# Designing a minibinder against a bacterial cupin type-2 domain-containing protein

Target, a cupin type-2 domain-containing protein from Bacteria (possibly one domain of it): MKNLFDKKNIDWSKEISEILATGSNVRVERIVSTGQSSPKDFWYDQEEFEWVCVIQGEGIIDWADGARRTLKVGDWVLISPHEKHRVSSTTKEPPCIWLAFFWKE

Starting minibinder: SSSSEEELEAEHSRELAEVLRELFDAFDELAEVQEKSGKGSGGGFNFDPDDLTEEEREAEQRLNRAMEKFPEIAKEFAERRRAARAAAS

Folding the sequences together gives this model.
């Protein structure tokens, strides 16, 4: 797979994640959301750093402390370990495509 | 200067964009090399170290070096962004 905007591997009923590359301490994922959001009252609390960028569509990330970021194409955030966050909204048309780097220190 | 903050943000953006360009160039190089060796089936990239030609090994090493640099660069840019926004508040 060579095209980040490829509409193949899109499931309109659920979010799909694909690992693009894995290094010794970092992995890169392409994540396609088609309007999905985190379940009510669900917060991610992860061991990993996550750098995530929107490369198509838009997504909204909420943090448990009340912070909120609307990410449009080219926007990114760095999420530190144990920063509780959730995805409160993603666009369906066009699908929201995320490029995410995960690593531990 | 009132424009120095904007110039600093533009410089940071270009630096991050260059890192990402290098990373995507490495992805493209590995994918191209794997396609030439007949390994272009399926999604993702083949990282099986026992099934690599010399050319594939070199491309994988370039990709790995770019990927391994990314964490520190990403943290640096996040810190710069935070500092710049704090100074503007």
């Amino acid at each position: 797979m060579k095209n980040l905007f490829d509409k193949k591997n899109i499931d309109w009923s659920k979010e799909i994640s694909e690992i693009l590359a894995t290094g010794s301490n970092v992995r890169v994922e392409r994540i396609v959301s088609t309007g999905q959001s985190s379940p009510k009252d669900f917060w991610y609390d992860q061991e990993e750093f996550e750098w995530v960028c929107v490369i198509q569509g838009e997504g909204i990330i909420d943090w448990a402390d009340g912070a909120r970021r609307t990410l449009k194409v080219g926007d990114w955030v760095l999420i530190s370990p144990h920063e509780k966050h959730r995805v409160s909204s993603t666009t369906k048309e066009p699908p929201c495509i995320w490029l995410a780097f995960f690593w531990k220190e | 200067s009132s424009s120095s903050e904007e110039e600093l943000e533009a410089e940071h953006s270009r630096e991050l964009a260059e890192v990402l360009r290098e990373l995507f160039d490495a992805f493209d190089e590995l994918a191209e090399v794997q396609e030439k060796s007949g390994k272009g089936s399926g999604g993702g990239f083949n990282f099986d170290p026992d099934d690599l030609t010399e050319e594939e090994r070199e491309a994988e090493q370039r990709l790995n070096r770019a990927m391994e640099k990314f964490p520190e660069i990403a943290k640096e840019f996040a810190e710069r962004r935070r500092a710049a926004r704090a100074a503007a508040s």

All structures and binding outcomes here were computed, and none was measured in an experiment.

1. The edit A31I, in the binder's first helix, was predicted to be damaging. Ala31 had rested against the target's Lys2, and with isoleucine the complex could no longer be modelled with confidence. Isoleucine branches at its β-carbon, right beside the backbone, and may have fitted this spot poorly.

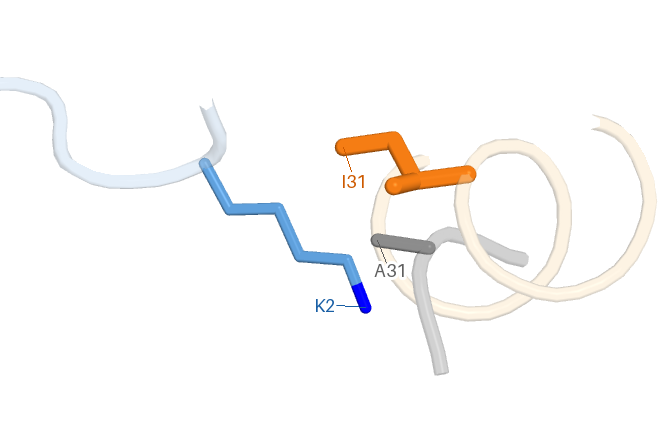
A31I near the target's Lys2, with the old side chain in gray, the new one in orange and target residues in blue. Dashes in these pictures mark polar contacts in a single prediction; the text follows the consensus of the predictions, so the two can differ.

2. A74V, in the second helix, brought a large predicted loss against the reference, still the starting design. Ala74 had touched the target's Trp51, whereas the variant had no reliable placement. Valine is nonpolar, as a tryptophan face favors, so its short, β-branched shape was the likelier problem.

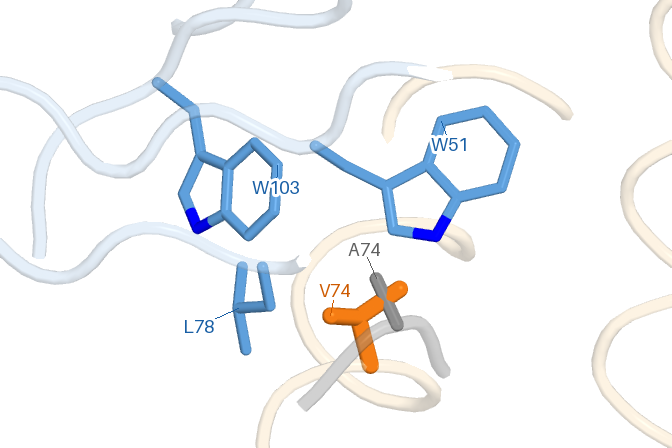
A74V with the target's Trp51, Leu78 and Trp103.

3. M67S was predicted to be severely damaging. From the second helix, Met67 had spread across the target's Ala21, Thr22, Val26 and Val28. Serine is too short and polar to cover such a largely hydrophobic patch, which probably explains why the binder's position became uncertain.

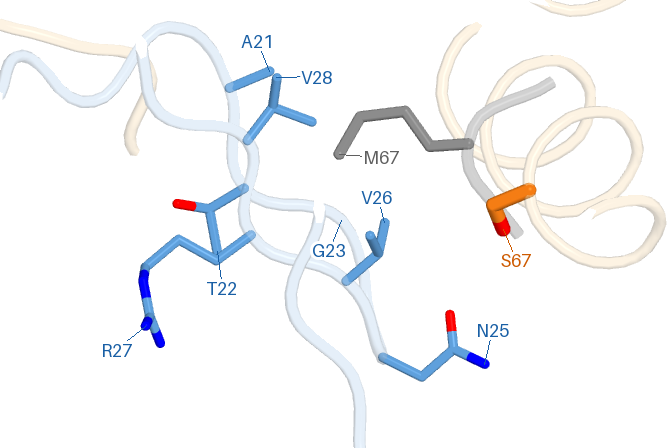
M67S with target residues including Ala21, Thr22, Val26 and Val28.

4. A large predicted loss followed F70Y. The binder's Phe70, in the second helix, had nestled among the target's Trp51, Phe101 and Trp103, and the variant gave no trustworthy complex. Tyrosine adds only a hydroxyl, but this aromatic cluster may have offered it neither room nor a hydrogen-bonding partner.

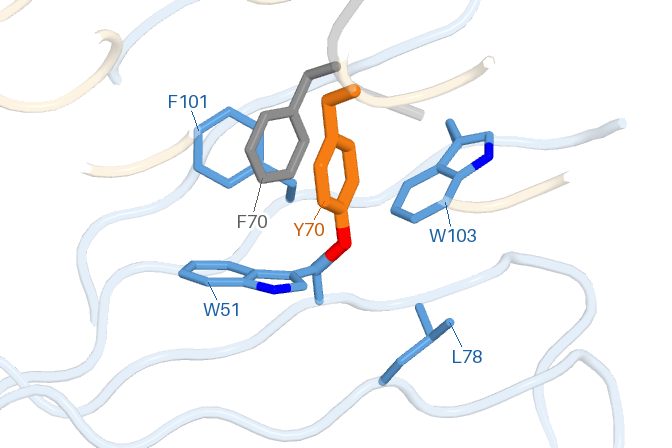
F70Y with the target's Trp51, Leu78, Phe101 and Trp103.

5. L23H, in the first helix, was predicted to be severely damaging. Leu23 had lain against the target's Phe101, and with histidine no dependable binding arrangement emerged. The polar imidazole ring was probably a poor substitute for hydrocarbon surface beside a phenylalanine.

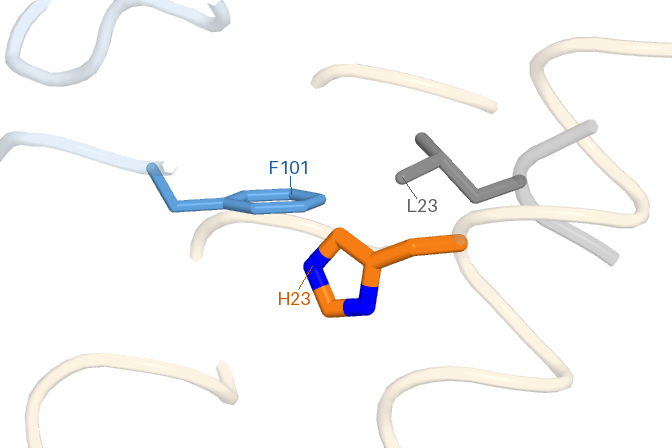
L23H with the target's Phe101.

6. P71V gave a predicted gain and became the reference. Pro71, in the second helix, had contacted the target's Trp103; valine kept that contact and also reached Val26. It restored a backbone NH too, which may have steadied the helix. The whole binder shifted: its Glu9 gained a salt bridge to the target's Arg69 and contact with Trp76, and its His12 hydrogen-bonded to Trp51. Meanwhile the binder's Leu16, Glu68 and Ala74 parted from Trp76, Ser24 and Trp51, respectively, so the benefit may not have been purely local.

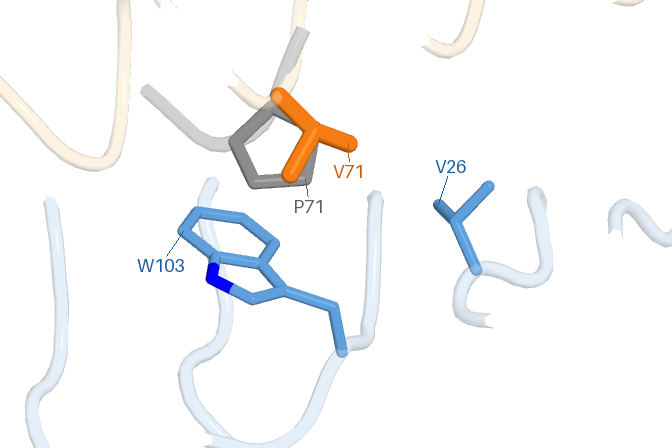
P71V with the target's Val26 and Trp103.

7. K75R was predicted to be tolerated, and the reference kept its lysine. Both side chains leaned from the second helix onto the target's Trp103, and arginine added a hydrogen bond to the backbone of Lys104. Such a bond must compete with water, which may be why it made little difference.

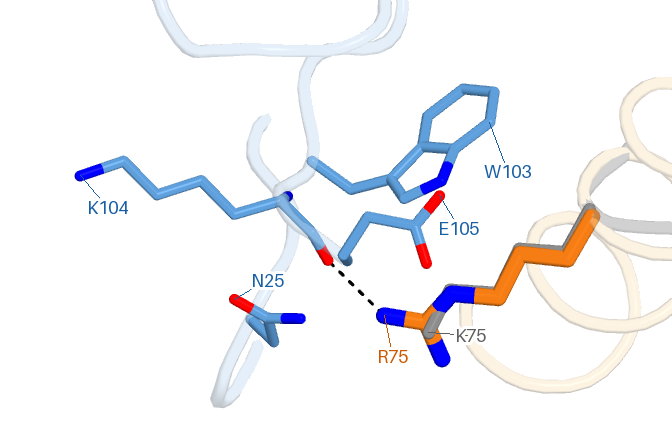
K75R with the target's Asn25, Trp103, Lys104 and Glu105.

8. L20Y produced no clear predicted change and was not retained. The binder's Leu20, in the first helix, had only grazed the target's Trp51, while tyrosine sat firmly against it. The binder's Leu16, Phe45 and Ala74 also picked up contacts with the target's Trp76, Leu20 and Trp51, respectively. There was evidently room for a ring, but the extra packing brought no advantage.

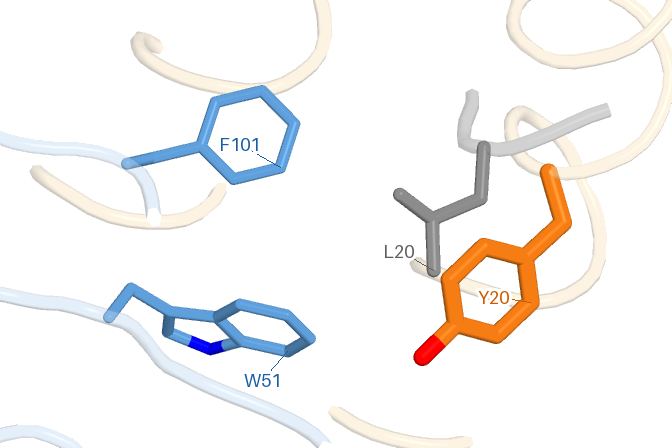
L20Y with the target's Trp51 and Phe101.

9. With L63Y came a large predicted loss. Leu63, in the second helix, had just brushed the target's Ala21, and the variant could not be placed reliably. So light a contact hardly explains the result, though the rigid ring may have crowded the interface or upset the binder's own packing.

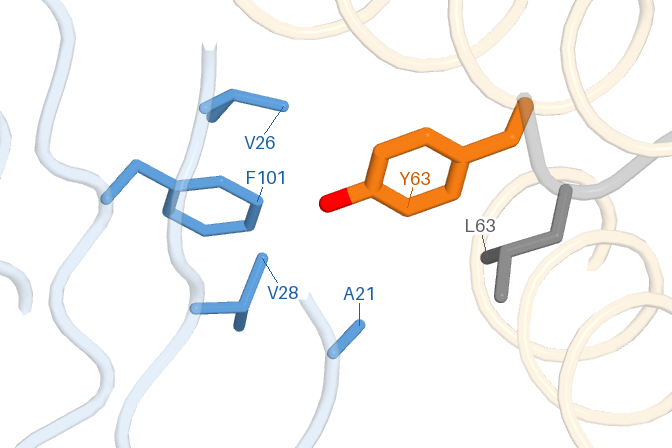
L63Y with the target's Ala21, Val26, Val28 and Phe101.

10. F77W was predicted to be severely damaging. Phe77, farther along the second helix, had rested on the target's Trp76 and Leu78, and tryptophan left the binding mode unresolved. The site presumably suited a single aromatic ring better than the broader indole.

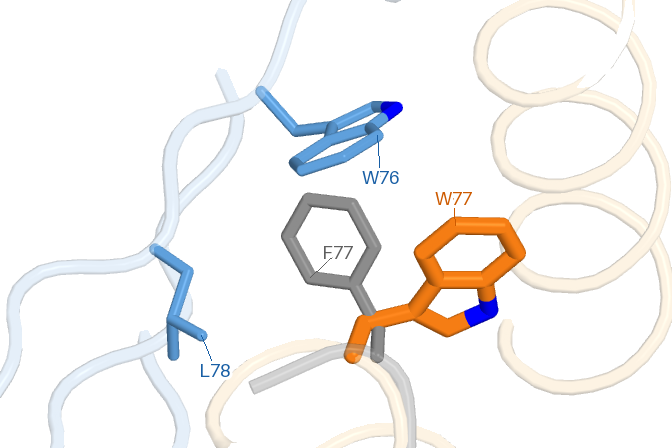
F77W with the target's Trp76 and Leu78, the variant laid onto the earlier design's pose.

11. The loop edits S3M, F45Y, N46I and L52M were together predicted to be advantageous, and all entered the reference. None of these binder positions had touched the target consistently. Afterwards Tyr45 met the target's Leu20, while the others stayed out of regular contact. That new hydrophobic contact was a plausible contributor, but no single edit could be credited.

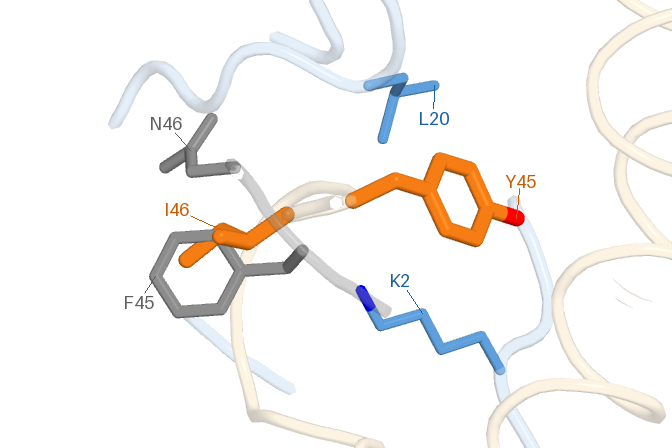
F45Y and N46I with the target's Lys2 and Leu20, the old binder laid onto the new pose.

12. A74L yielded a predicted gain and was carried forward. In this reference Ala74 had touched only the target's Trp103, whereas leucine spanned Trp51 and Trp103. The binder's Leu16 moved from Trp51 to Trp76 and its Leu20 reached Leu99, while His12 left Trp76 and Lys75 left Trp103. Leucine branches farther from the backbone than valine and favors helices, so it probably filled space that valine could not. Valine, however, had been tested before the binder shifted.

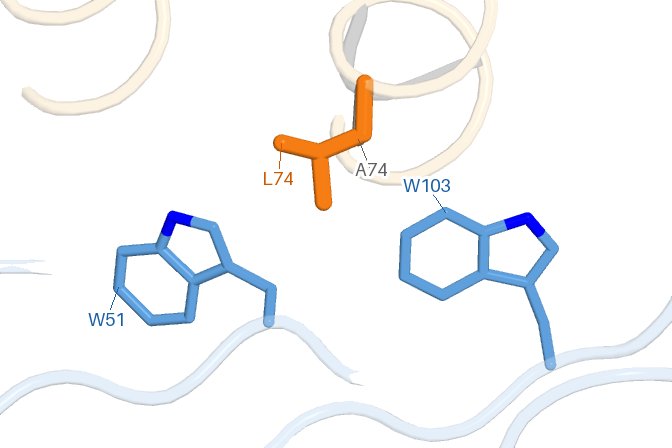
A74L with the target's Trp51 and Trp103.

13. G43I was predicted to be tolerated, leaving the reference unchanged. The loop residue Gly43 had skimmed the target's Glu18, and isoleucine made fuller contact with both Glu18 and Leu20. The cost of restricting a flexible, glycine-rich loop may have offset the added packing.

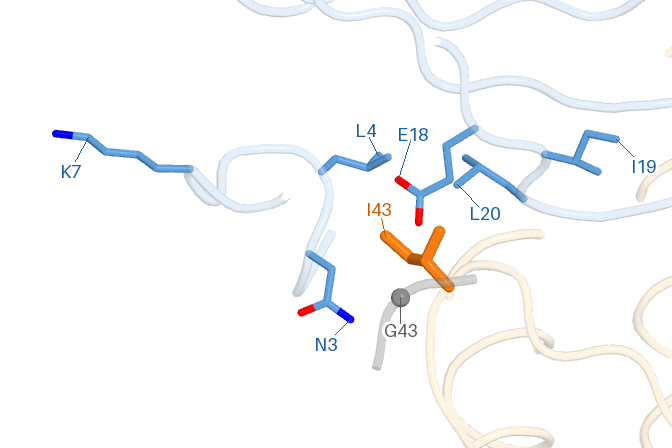
G43I with target residues including Glu18, Ile19 and Leu20.

14. The neighboring edit G44S was neutral in the prediction and was not kept. The backbone of the binder's Gly44 had hydrogen-bonded to the target's Glu18, while serine made no lasting contact. That loop bond apparently contributed little.

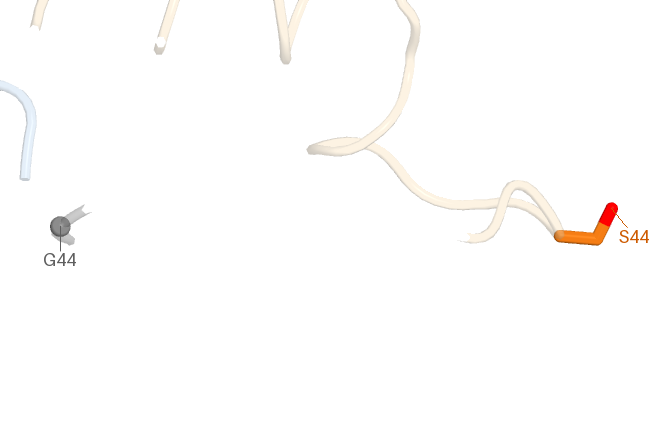
G44S, with the old binder laid onto the new pose and no target residue close enough to be drawn.

15. F70Y, now made on the updated reference, was again predicted to be severely damaging. This time the complex could be read, and tyrosine contacted the target's Trp51 and Phe101 just as phenylalanine had. Elsewhere the binder lost the Glu9 salt bridge to Arg69, the Leu20 contact with Leu99 and the Val71 contact with Trp103. Its His12 gained interactions with Trp51 and Trp76, and its Leu16 with Trp51. Accommodating the hydroxyl may have disturbed the surrounding fit.

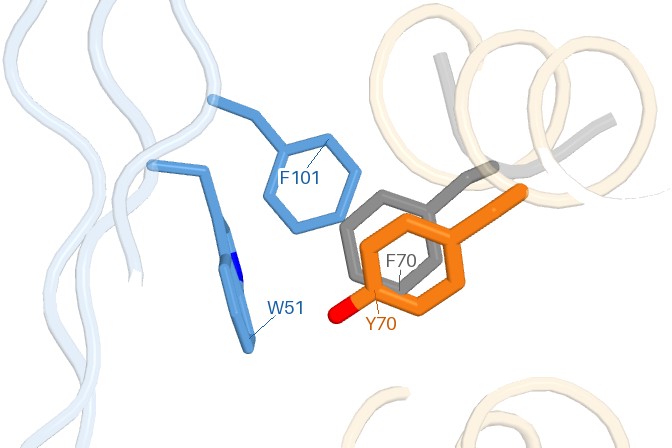
F70Y with the target's Trp51 and Phe101.

16. The combination of E9L, L23Y, A31E and L74M was predicted to be tolerated and was not adopted. In the first helix, Leu9 kept the contact with the target's Trp76 but gave up the salt bridge to Arg69, Tyr23 added Val28 to its Phe101 contact, and Glu31 stayed against Lys2. Met74 extended beyond Trp51 and Trp103 to Trp76 and Leu78, and nearby packing rearranged. Gains and losses may have cancelled. Still, the variant suggested that size alone had not caused the earlier losses at positions 23 and 31: tyrosine offers more nonpolar surface than histidine, and glutamate lacks isoleucine's β-branch.

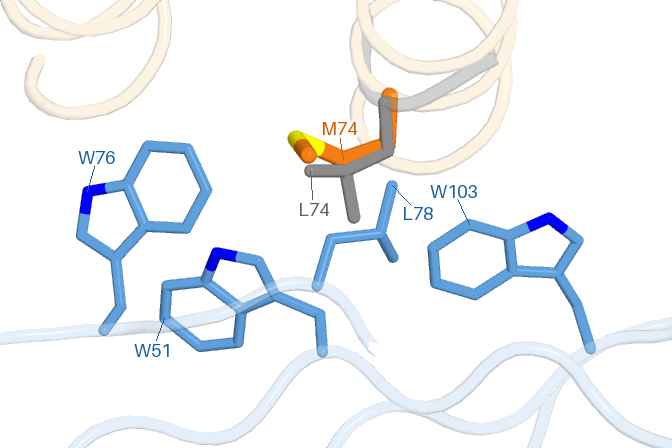
L74M with the target's Trp51, Trp76, Leu78 and Trp103.

17. R81S caused a large predicted loss. Late in the second helix, Arg81 had lain along the target's Leu78, hydrogen-bonded to that residue's backbone and to Ser80, and formed a salt bridge with Glu83. The variant had no credible docked structure. Serine offers neither the reach nor the charge, so arginine probably anchored this edge of the interface.

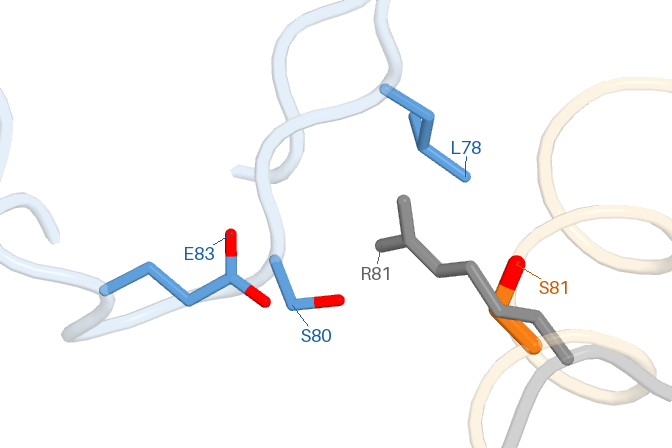
R81S with the target's Leu78, Ser80 and Glu83, the variant laid onto the earlier design's pose.

18. H12Y was predicted to be advantageous and joined the reference. His12, in the first helix, had by then no consistent partner on the target. Tyrosine touched Trp76 only lightly, and the binder's Leu20 lost its contact with Leu99. These small changes did not explain the gain.

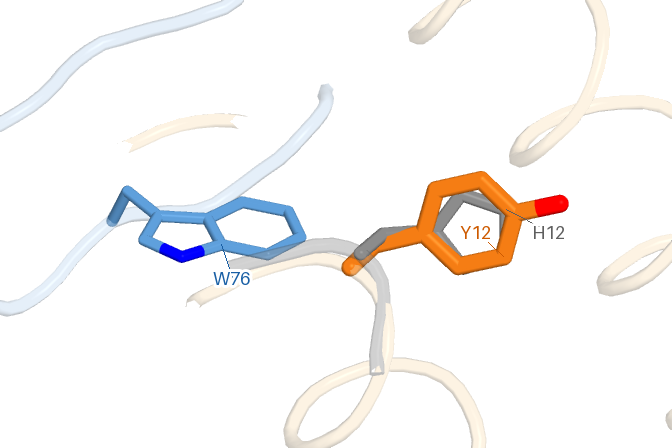
H12Y with the target's Trp76.

19. Together, A31Y, E35W, R81Y and R82I led to a large predicted loss, and the reference stood. In the first helix, Ala31 had grazed the target's Met1 and Lys2, and Glu35 had formed a salt bridge with Lys2. In the second, Arg81 had engaged Leu78 and Ser80, and Arg82 had brushed Glu105. No convincing complex remained. Trading charged residues for bulky, uncharged ones probably suited these polar margins poorly, though no one edit could be blamed.

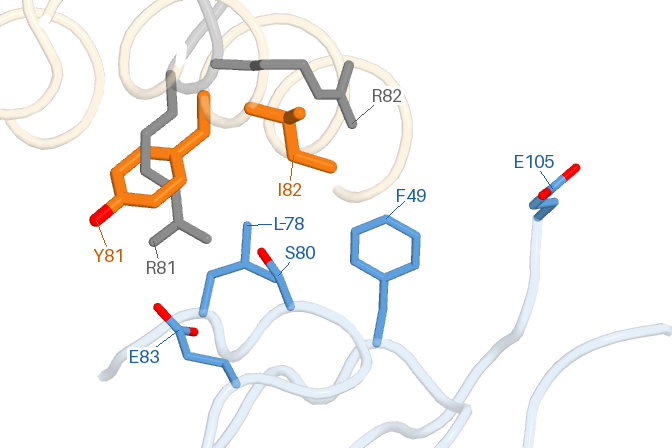
R81Y and R82I with target residues including Leu78, Ser80, Glu83 and Glu105.

The best design was the variant from step 18, which carried S3M, H12Y, F45Y, N46I, L52M, P71V and A74L. It showed a large predicted gain over the start and a confidently modelled interface.

Final minibinder: SSMSEEELEAEYSRELAEVLRELFDAFDELAEVQEKSGKGSGGGYIFDPDDMTEEEREAEQRLNRAMEKFVEILKEFAERRRAARAAAS

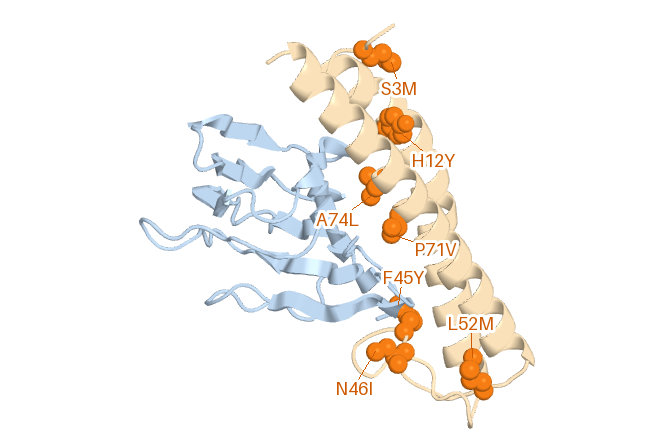
The whole final complex, with the target in pale blue, the binder in pale orange and side chains that differ from the start as orange spheres.

The predictions favored a binder that covered the target's hydrophobic strands with well-fitted nonpolar side chains. On the second helix, that meant a long methionine at 67 over Ala21, Val26 and Val28, and phenylalanine at 70 against Trp51 and Phe101. Valine was preferred to proline at 71, beside Val26 and Trp103, as was leucine to alanine at 74, against Trp51 and Trp103. Phenylalanine suited position 77, on Trp76 and Leu78. On the first helix, Leu16, Leu20 and Leu23 covered Trp76, Trp51 and Phe101, while Phe24 and Phe27, never edited, extended the packing toward the target's Leu4, Leu99, Leu20 and Ala21.

At the margins, the predictions favored keeping arginine at 81, with its hydrogen bonds to the target's Ser80 and the backbone of Leu78. The binder's Glu9, Glu35 and Arg85 paired with Arg69, Lys2 and Glu83, though none was tested alone. Tyrosine was preferred at 12 for unclear reasons. The binder's Tyr45, finally hydrogen-bonded to the backbone of the target's Met1, was supported only as part of a group of edits.

The predictions argued against serine at 67 or 81, histidine at 23, tyrosine at 63 or 70 and tryptophan at 77. In the starting design they also disfavored isoleucine at 31 and valine at 74. Extra contacts from binder positions 20, 43 and 75 brought no predicted gain, so a side chain's fit appeared to matter more than how much of the target it touched.